The binder covers a surface of a DUF7659 family protein from Lachnospiraceae where phenylalanines and exposed loop backbone lie between polar helices and a short strand. It is a 63-residue minibinder with three helices and a tail. All structures and binding effects here are predicted by computation, and none is measured in a laboratory.

Target: MESYRELRERQQKEFNELPLGFAFSMEQFRGMMEEWGLDPEKDQDKLCRIPCGGFLQKKDRDRYKEVTDRHYAELEAAKKSDTDGTGFLYQMFLYELDNHEYGYTGDLEDTLDCLGLTWEELKASPVMLKALDKASTEIREREGC

Starting binder: MKLSRKELKKEAKEALKKNGSQKSALEFVEKARKKGYKISLMEVLSVNGPSYNLENFSHIEEV

Predicted structure:
Amino acid sequence: MESYRELRERQQKEFNELPLGFAFSMEQFRGMMEEWGLDPEKDQDKLCRIPCGGFLQKKDRDRYKEVTDRHYAELEAAKKSDTDGTGFLYQMFLYELDNHEYGYTGDLEDTLDCLGLTWEELKASPVMLKALDKASTEIREREGC
Amino acid sequence: MKLSRKELKKEAKEALKKNGSQKSALEFVEKARKKGYKISLMEVLSVNGPSYNLENFSHIEEV
């Protein structure tokens, strides 16, 4: 079974391969459409929007949805496979606490946000609380140097 | 010394203002990862939008 780090790196590579475009101005939008061989005024109905100013062509919609739905399902399954908080969940929290500078900030909000977790969900899961406590304690001990 | 994650996100925002293409965003990601940052394409893109996570990026709208 993939570790959290391995899962995230594979998923990032697969996401990076999707044929996306991004535009935060009309000039960028025109450039994106031209790269795709589309008319910026006549061919807008050939696009889908994704978050953060992102676009893809409708012809690629099913591929995008397959990838993103599968990534979500993969992460949920891996999280559920850790029944005692010492495996995947611990690795997940350790990675993202470090990634979001918990040892410097003492703040969990960015970590929970990137994982799509609410405080209510976390508090309702003894297994996740155990994993989070283990991971956060390890980071605080590292910062003791 | 490394930039803080907040400072890195500011640089990502400026890079996207200059060129918002996927290629440009991926180039930013690669340069940052070579410097040791654990940053993803989703995170770079999220500097102008909702939080990066798998649930948020699963949403698609037809134009």
């Amino acid at each position: 079974m993939e570790s959290y780090r391995e899962l995230r790196e594979r998923q990032q590579k697969e996401f990076n391969e999707l044929p996306l475009g991004f535009a935060f101005s009309m000039e960028q939008f025109r450039g994106m459409m031209e790269e795709w061989g589309l008319d910026p005024e006549k061919d807008q109905d050939k696009l889908c929007r994704i978050p953060c100013g992102g676009f893809l062509q409708k012809k690629d919609r099913d591929r995008y949805k397959e990838v993103t739905d599968r990534h979500y399902a993969e992460l949920e399954a891996a999280k559920k496979s850790d029944t005692d908080g010492t495996g995947f969940l611990y690795q997940m929290f350790l990675y993202e606490l470090d990634n979001h500078e918990y040892g410097y900030t003492g703040d969990l909000e960015d970590t929970l946000d990137c994982l799509g977790l609410t405080w209510e969900e976390l508090k309702a899961s003894p297994v996740m609380l155990k994993a989070l406590d283990k991971a956060s304690t390890e980071i605080r001990e590292r910062e003791g140097c | 010394m490394k930039l803080s994650r907040k400072e890195l996100k500011k640089e990502a925002k400026e890079a996207l203002k200059k060129n918002g293409s996927q290629k440009s965003a991926l180039e930013f990601v690669e340069k940052a990862r070579k410097k040791g940052y654990k940053i993803s394409l989703m995170e770079v893109l999220s500097v102008n939008g909702p939080s990066y996570n798998l649930e948020n990026f699963s949403h698609i709208e037809e134009v």

Each mutant is compared with the parent, the best design so far. Residues belong to the binder unless marked as the target's.

## Mutant 1

What happens to predicted binding in Gln22Glu + Leu45Val + Glu55Met? It is expected to fall sharply. The parent's Gln22, in helix 2, hydrogen-bonds to the backbone of target Asn16, Leu18 and Leu20. In helix 3, Leu45 rests on target Phe22, and Glu55 grazes target Tyr72. The mutant cannot be placed reliably, but glutamate's inability to donate those hydrogen bonds is a plausible cause.

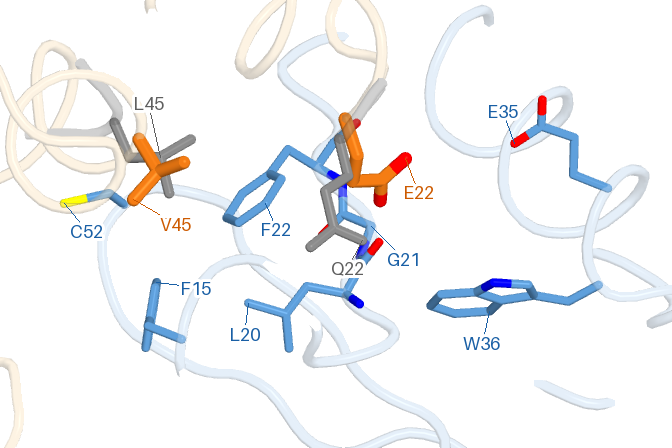
Gln22Glu and Leu45Val on the parent's pose, with old side chains gray, new ones orange, and target residues including Leu20 and Phe22 blue. In every panel, a dashed line is a polar contact in that particular model; a bond that most other predictions lack is treated as absent in the text.

## Mutant 2

If Ser4Thr + Leu45Met + Asn48Leu were made, would modelled binding suffer? Yes, it is predicted to. Met45 reaches beyond target Phe22 to Phe15 and Ile50, Leu48 meets target Phe24 as asparagine does, and loop position 4 stays peripheral. These contacts do not explain the loss.

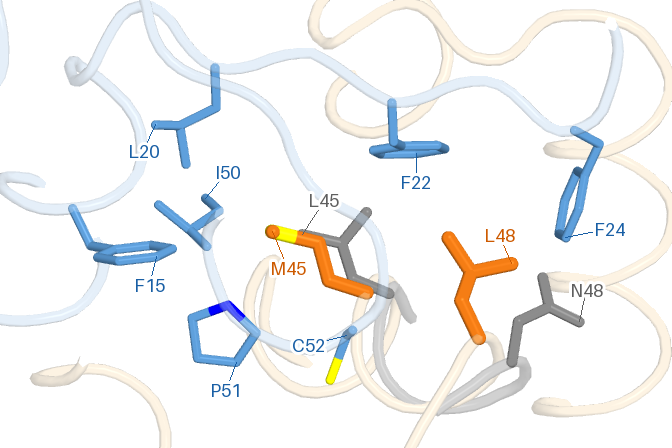
Leu45Met and Asn48Leu with target Phe15, Phe22, Phe24 and Ile50.

## Mutant 3

Is Ser4Thr + Leu45Met + Leu54Lys worth synthesizing, judging by predicted affinity? Yes, binding is predicted to improve. The pose shifts, and the flexible Met45 nestles among target Phe15, Leu20, Phe22, Ile50 and Cys52. Lys54 keeps target Tyr72 but releases His71 and Leu75, while Glu43 gains a salt bridge to target Arg8. Mutant 2 also carries Thr4 and Met45, so the difference presumably involves adding Lys54 or keeping Asn48. This mutant becomes the parent.

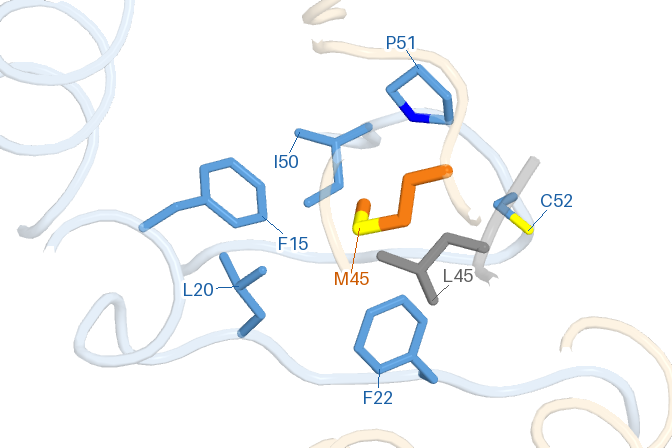
Leu45Met with target Phe15, Leu20, Phe22, Ile50 and Cys52.

## Mutant 4

Would Ala15Leu + Met42Gln + Asn48Leu help or hurt the interaction? It is expected to hurt. Position 15 makes no lasting contact either way, and Leu48 reaches target Phe24 in a shifted pose. Gln42, in helix 3, stays against target Phe15 and adds a hydrogen bond to target Gln12, which may not repay placing a polar amide against an aromatic ring.

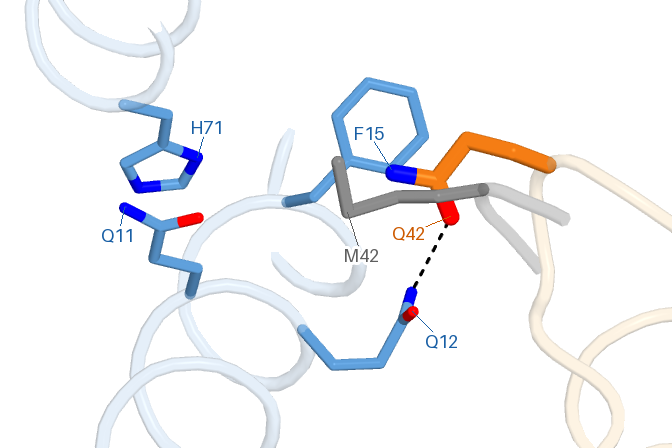
Met42Gln with target Gln12 and Phe15.

## Mutant 5

Consider Lys13Glu + Arg33Met + Pro50Asp. Does it raise, lower or preserve predicted binding? It lowers it greatly, leaving no dependable pose. Methionine cannot reproduce Arg33's salt bridge to target Glu9. The new carboxylates may also be unwelcome where Lys13 and Pro50 touch target Cys52 and Gly116, respectively.

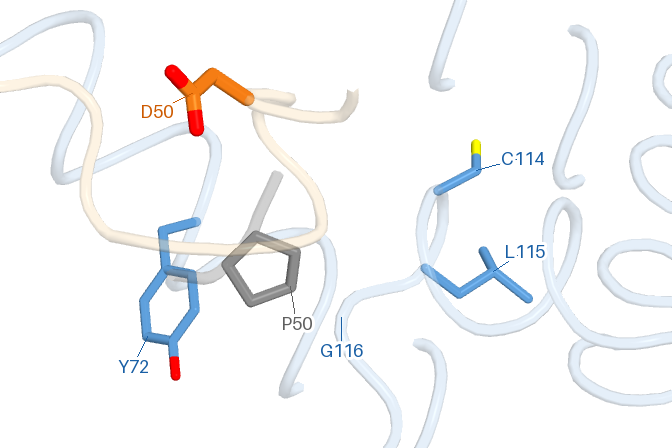
Pro50Asp on the parent's pose, with target Cys114, Leu115 and Gly116.

## Mutant 6

What happens to computed binding in Lys17Glu + Gln22Glu + Lys38Ser? It is predicted to drop steeply, and no convincing complex emerges. In the parent, Lys17 leans on target Phe24 and Lys38 pairs with target Asp98. Both lysines go, and Glu22 again brings a negative charge that probably clashes with the target's backbone carbonyls.

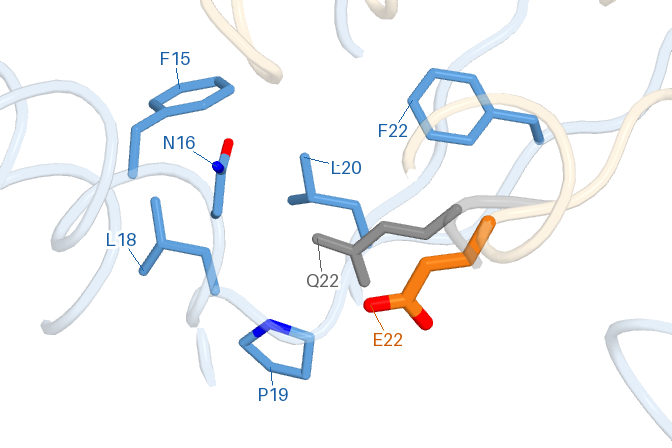
Gln22Glu on the parent's pose, with target Asn16, Leu18 and Leu20.

## Mutant 7

If Gly49Tyr + Phe57Met + Glu61Lys were made, would modelled binding suffer? Yes, a severe loss is predicted. The parent's Gly49 grazes target Cys114, Phe57 touches target Lys65, and Glu61 pairs backbone to backbone with target Arg49. A bulky tyrosine might crowd helix 3, but without a trustworthy pose the cause stays open.

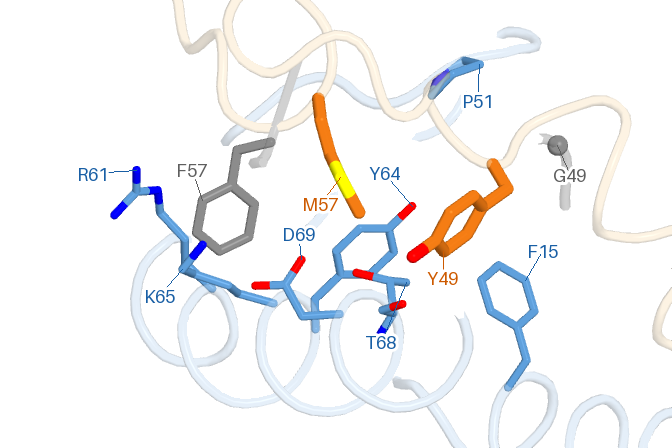
Gly49Tyr and Phe57Met on the parent's pose, with target Pro51, Tyr64 and Lys65.

## Mutant 8

Is Met42Leu + Met45Phe + Phe57Gln worth making, going by predicted affinity? No, it is expected to bind far worse, and its placement is uncertain. Both parent methionines touch target Phe15, and branched leucine or rigid phenylalanine may fit that patch less easily. Gln57 also removes the ring lying against target Lys65.

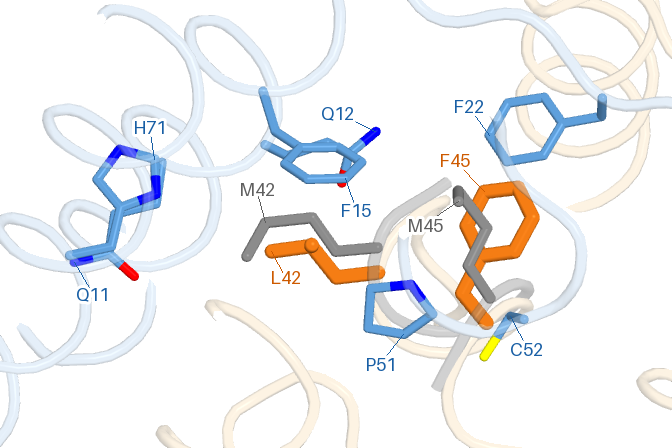
Met45Phe and Met42Leu with target Phe15, Phe22 and Cys52.

## Mutant 9

Would Met45Val + Ile60Gln + Glu62Leu help or hurt? It is computed to hurt badly. The pose shifts, and Val45 retains only target Phe22 from methionine's patch, suggesting it is too short. In the tail, position 60 moves from target Cys48 and Ile50 to Leu47, Cys48 and Arg49. Leu62 touches target Arg49 and Ile50 but forfeits salt bridges to target Lys58 and Arg61.

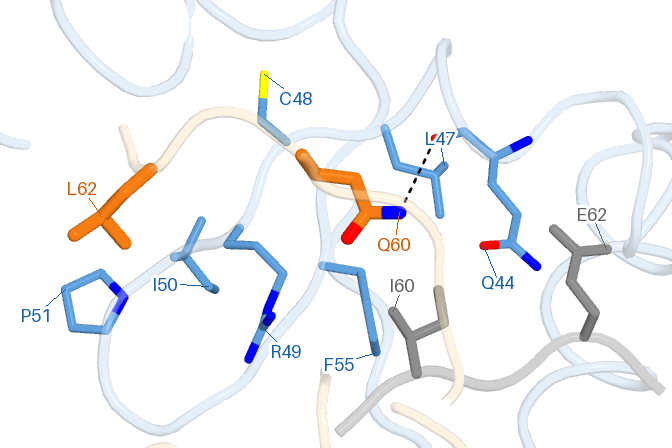
Ile60Gln and Glu62Leu, with the parent laid onto the new pose, and target Leu47 through Ile50.

## Mutant 10

Consider Gln22Ile + Val47Ser + Ile60Ala. Does computed binding rise, fall or hold? It is predicted to fall heavily, with no clear pose. Isoleucine cannot supply Gln22's hydrogen bonds. The smaller side chains probably also sacrifice the nonpolar contact of Val47 with target Phe15 and Pro51, and of Ile60 with target Cys48 and Ile50.

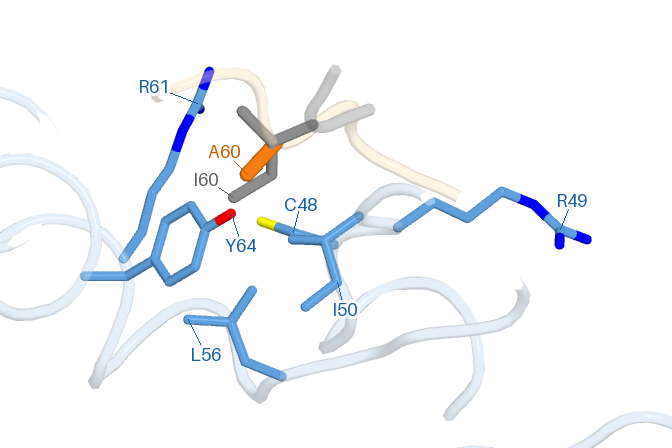
Ile60Ala with target Cys48, Arg49 and Ile50.

## Mutant 11

What happens to predicted binding in Arg33Lys + Leu41Val + Tyr52Phe? It is expected to plunge, although each swap is conservative. The parent's Arg33 bonds to target Glu9 and Gln12, Leu41 touches target Phe15, and Tyr52 has no stable partner. Shorter side chains at 33 and 41 may not reach, but there is no reliable pose to check.

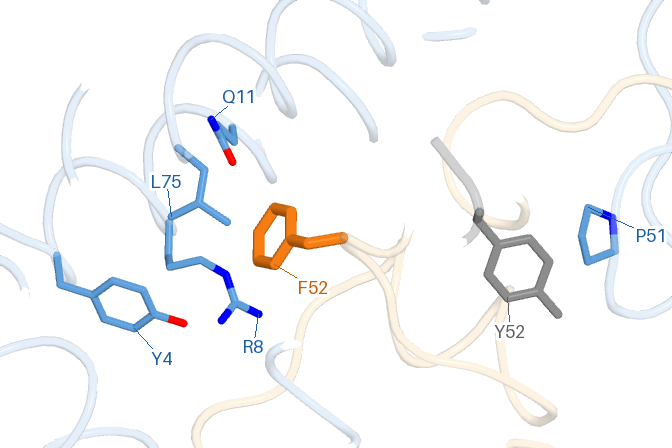
Tyr52Phe on the parent's pose, with target Tyr4, Arg8 and Gln11.

## Mutant 12

If Ser21Thr + Met42Gln + Lys54Ala were made, would modelled binding suffer? Yes, it is expected to weaken. Position 21 still only brushes target Phe22, but Ala54 loses target Tyr72 and Arg33 loses its salt bridge. Gln42 again replaces methionine against target Phe15, hinting that polarity is costly there.

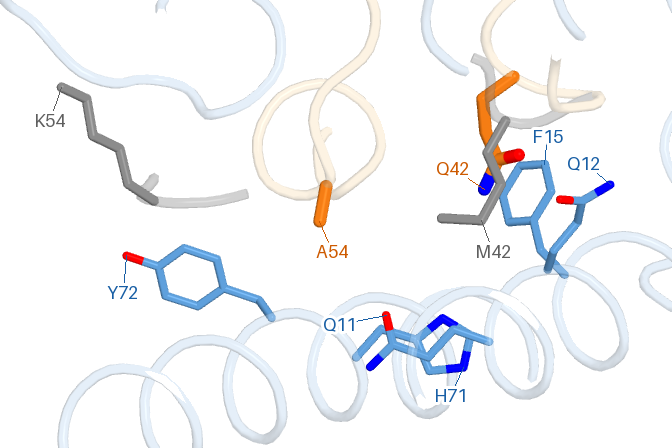
Met42Gln and Lys54Ala with target Phe15 and Tyr72.

## Mutant 13

Is Gln22Met + Ser40Gln + Phe57Trp worth synthesizing, judging by predicted affinity? No, it is expected to bind much worse, and it finds no settled pose. Methionine roughly matches Gln22 in size but cannot donate its hydrogen bonds. Enlarging Ser40, beside target Gln12, and Phe57, beside target Lys65, may also contribute.

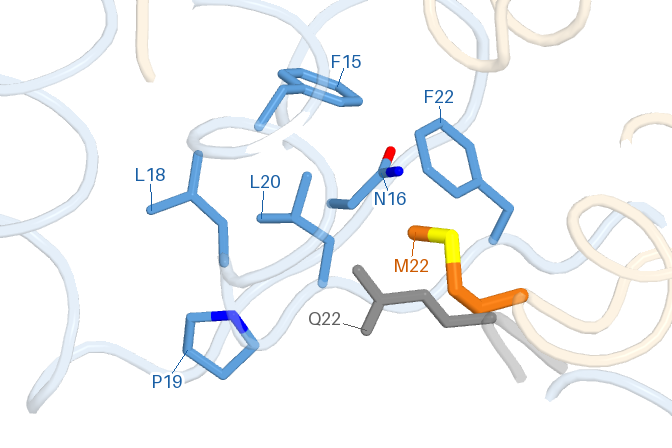
Gln22Met with target Asn16, Leu18 and Leu20.

## Mutant 14

Would Arg5Lys + Lys38Ser + Glu62Asp help or hurt? It is predicted to hurt. Lys5, in helix 1, trades hydrogen bonds with target Asn99 and Glu101 for bonding to target His100, and sits near the like-charged target Arg8. Ser38 gains hydrogen bonds but loses the salt bridge to target Asp98. The shorter Asp62 still bridges to target Arg61, but no longer to Lys58. Poorer charge pairing may outweigh the gains.

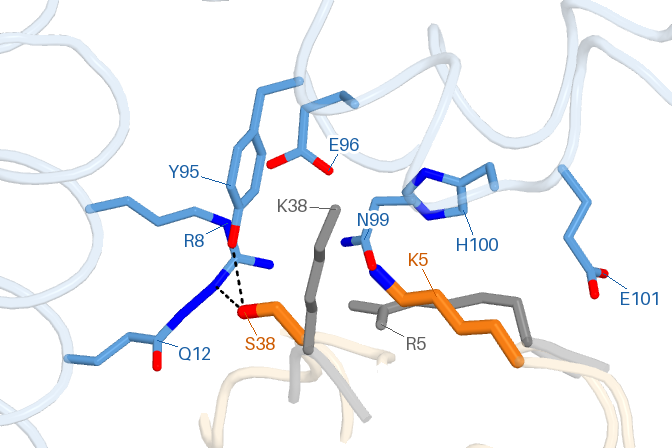
Arg5Lys and Lys38Ser with target Arg8, Tyr95, Asn99 and His100.

## Mutant 15

Consider Leu16Glu + Tyr52Phe + Ile60Glu. Does it raise, lower or preserve predicted binding? It lowers it drastically and leaves the pose unresolved. The parent's Tyr52 has no lasting contact, but Leu16, in helix 1, lies on target Phe22 and Phe24, and Ile60 on target Cys48 and Ile50. Charges probably suit neither nonpolar site.

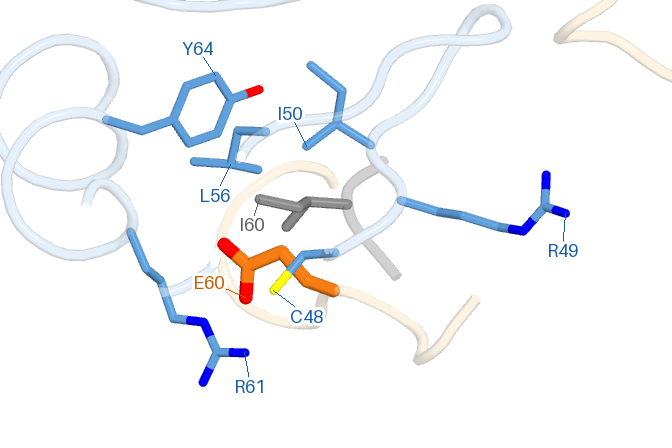
Ile60Glu with target Cys48, Arg49 and Ile50.

## Mutant 16

What happens to computed binding in Lys13Met + Met42Val + Ile60Glu? It is expected to go down. Met13 keeps target Cys52 and Val42 keeps target Phe15, but Glu60 loses isoleucine's packing and merely skims the target strand. The loss is milder than in mutant 15, which shares Ile60Glu, suggesting that Leu16Glu or Tyr52Phe adds harm there.

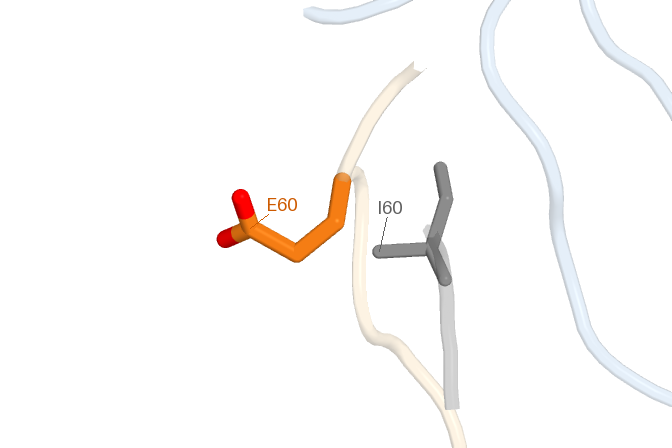
Ile60Glu, with the parent laid onto the new pose.

## Mutant 17

If Glu11Leu + Gln22Lys + Asn53Gln were made, would modelled binding suffer? No, it is predicted to hold about steady. Position 11 remains without a partner, and Gln53 settles against target Tyr72, which asparagine only grazes. Lys22 keeps hydrogen bonds to the backbone of target Asn16 and Leu18, though not Leu20, so its ammonium group apparently substitutes for the amide. The parent stays the same.

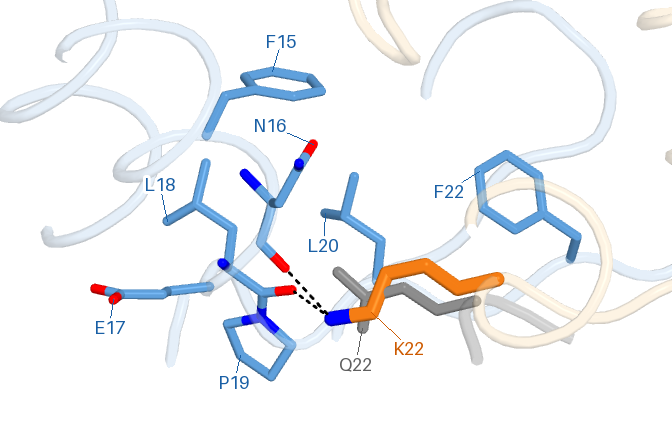
Gln22Lys with target Asn16, Leu18 and Phe22.

## Mutant 18

Is Gln22Lys + Ser40Thr + Asn48Leu worth making, going by predicted affinity? Yes, binding is expected to strengthen. Lys22 retains bonds to the backbone of target Asn16 and Leu18, and Thr40 touches target Gln12 as serine does. In a shifted pose, Leu48 exchanges asparagine's glancing contacts for packing against target Phe24, and Ala25 meets target Phe22, although Arg33's salt bridge goes. Leucine plausibly suits the ring of target Phe24, but it also appears in mutants 2 and 4, so credit belongs to the combination. This mutant becomes the parent.

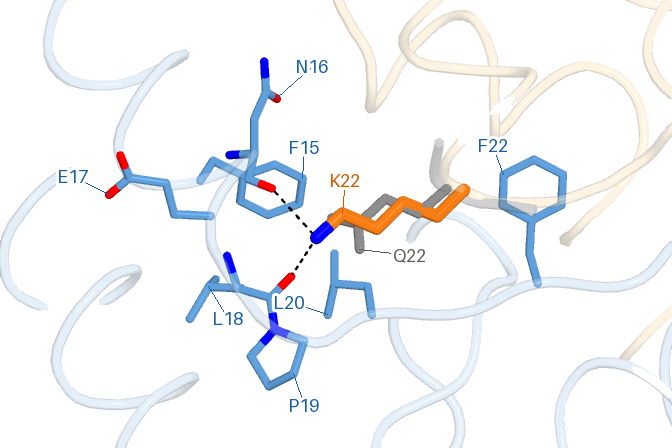
Gln22Lys with target Asn16, Leu18 and Leu20.

## What the target wants

Mutant 18 is the best design, with a confidently modelled interface and far better predicted binding than the start. It carries Ser4Thr + Gln22Lys + Ser40Thr + Leu45Met + Asn48Leu + Leu54Lys.

Final binder: MKLTRKELKKEAKEALKKNGSKKSALEFVEKARKKGYKITLMEVMSVLGPSYNKENFSHIEEV

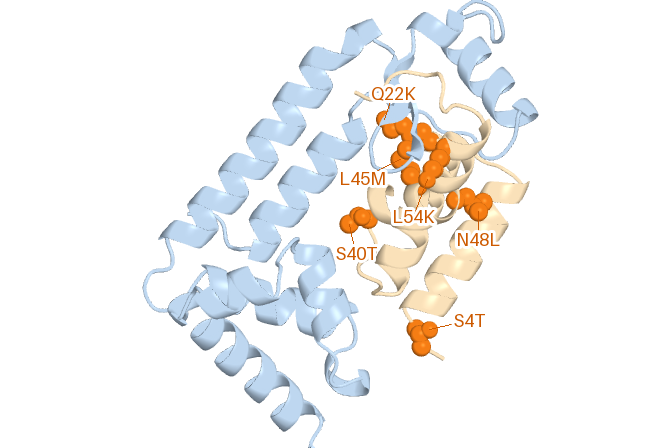
The final complex, with the target pale blue, the binder pale orange, and side chains that differ from the start as orange spheres.

Because the mutations come in groups, preferences at single positions are inferences. The predictions favor nonpolar side chains over target Phe15, Phe22, Phe24 and Cys52: leucine at binder position 16, flexible methionines at 42 and 45, and, in some combinations, leucine at 48. At 22 they favor a hydrogen-bond donor, glutamine or lysine, facing the target's exposed backbone. Around the edges, they favor keeping Arg5 against target Asn99, Lys38 paired with target Asp98, Ile60 on the target strand, and Glu62 near the target's basic residues.

The predictions disfavor acidic or nonpolar residues at 22, valine or phenylalanine at 45, glutamine at 42, glutamate at 16, and small or polar residues at 60.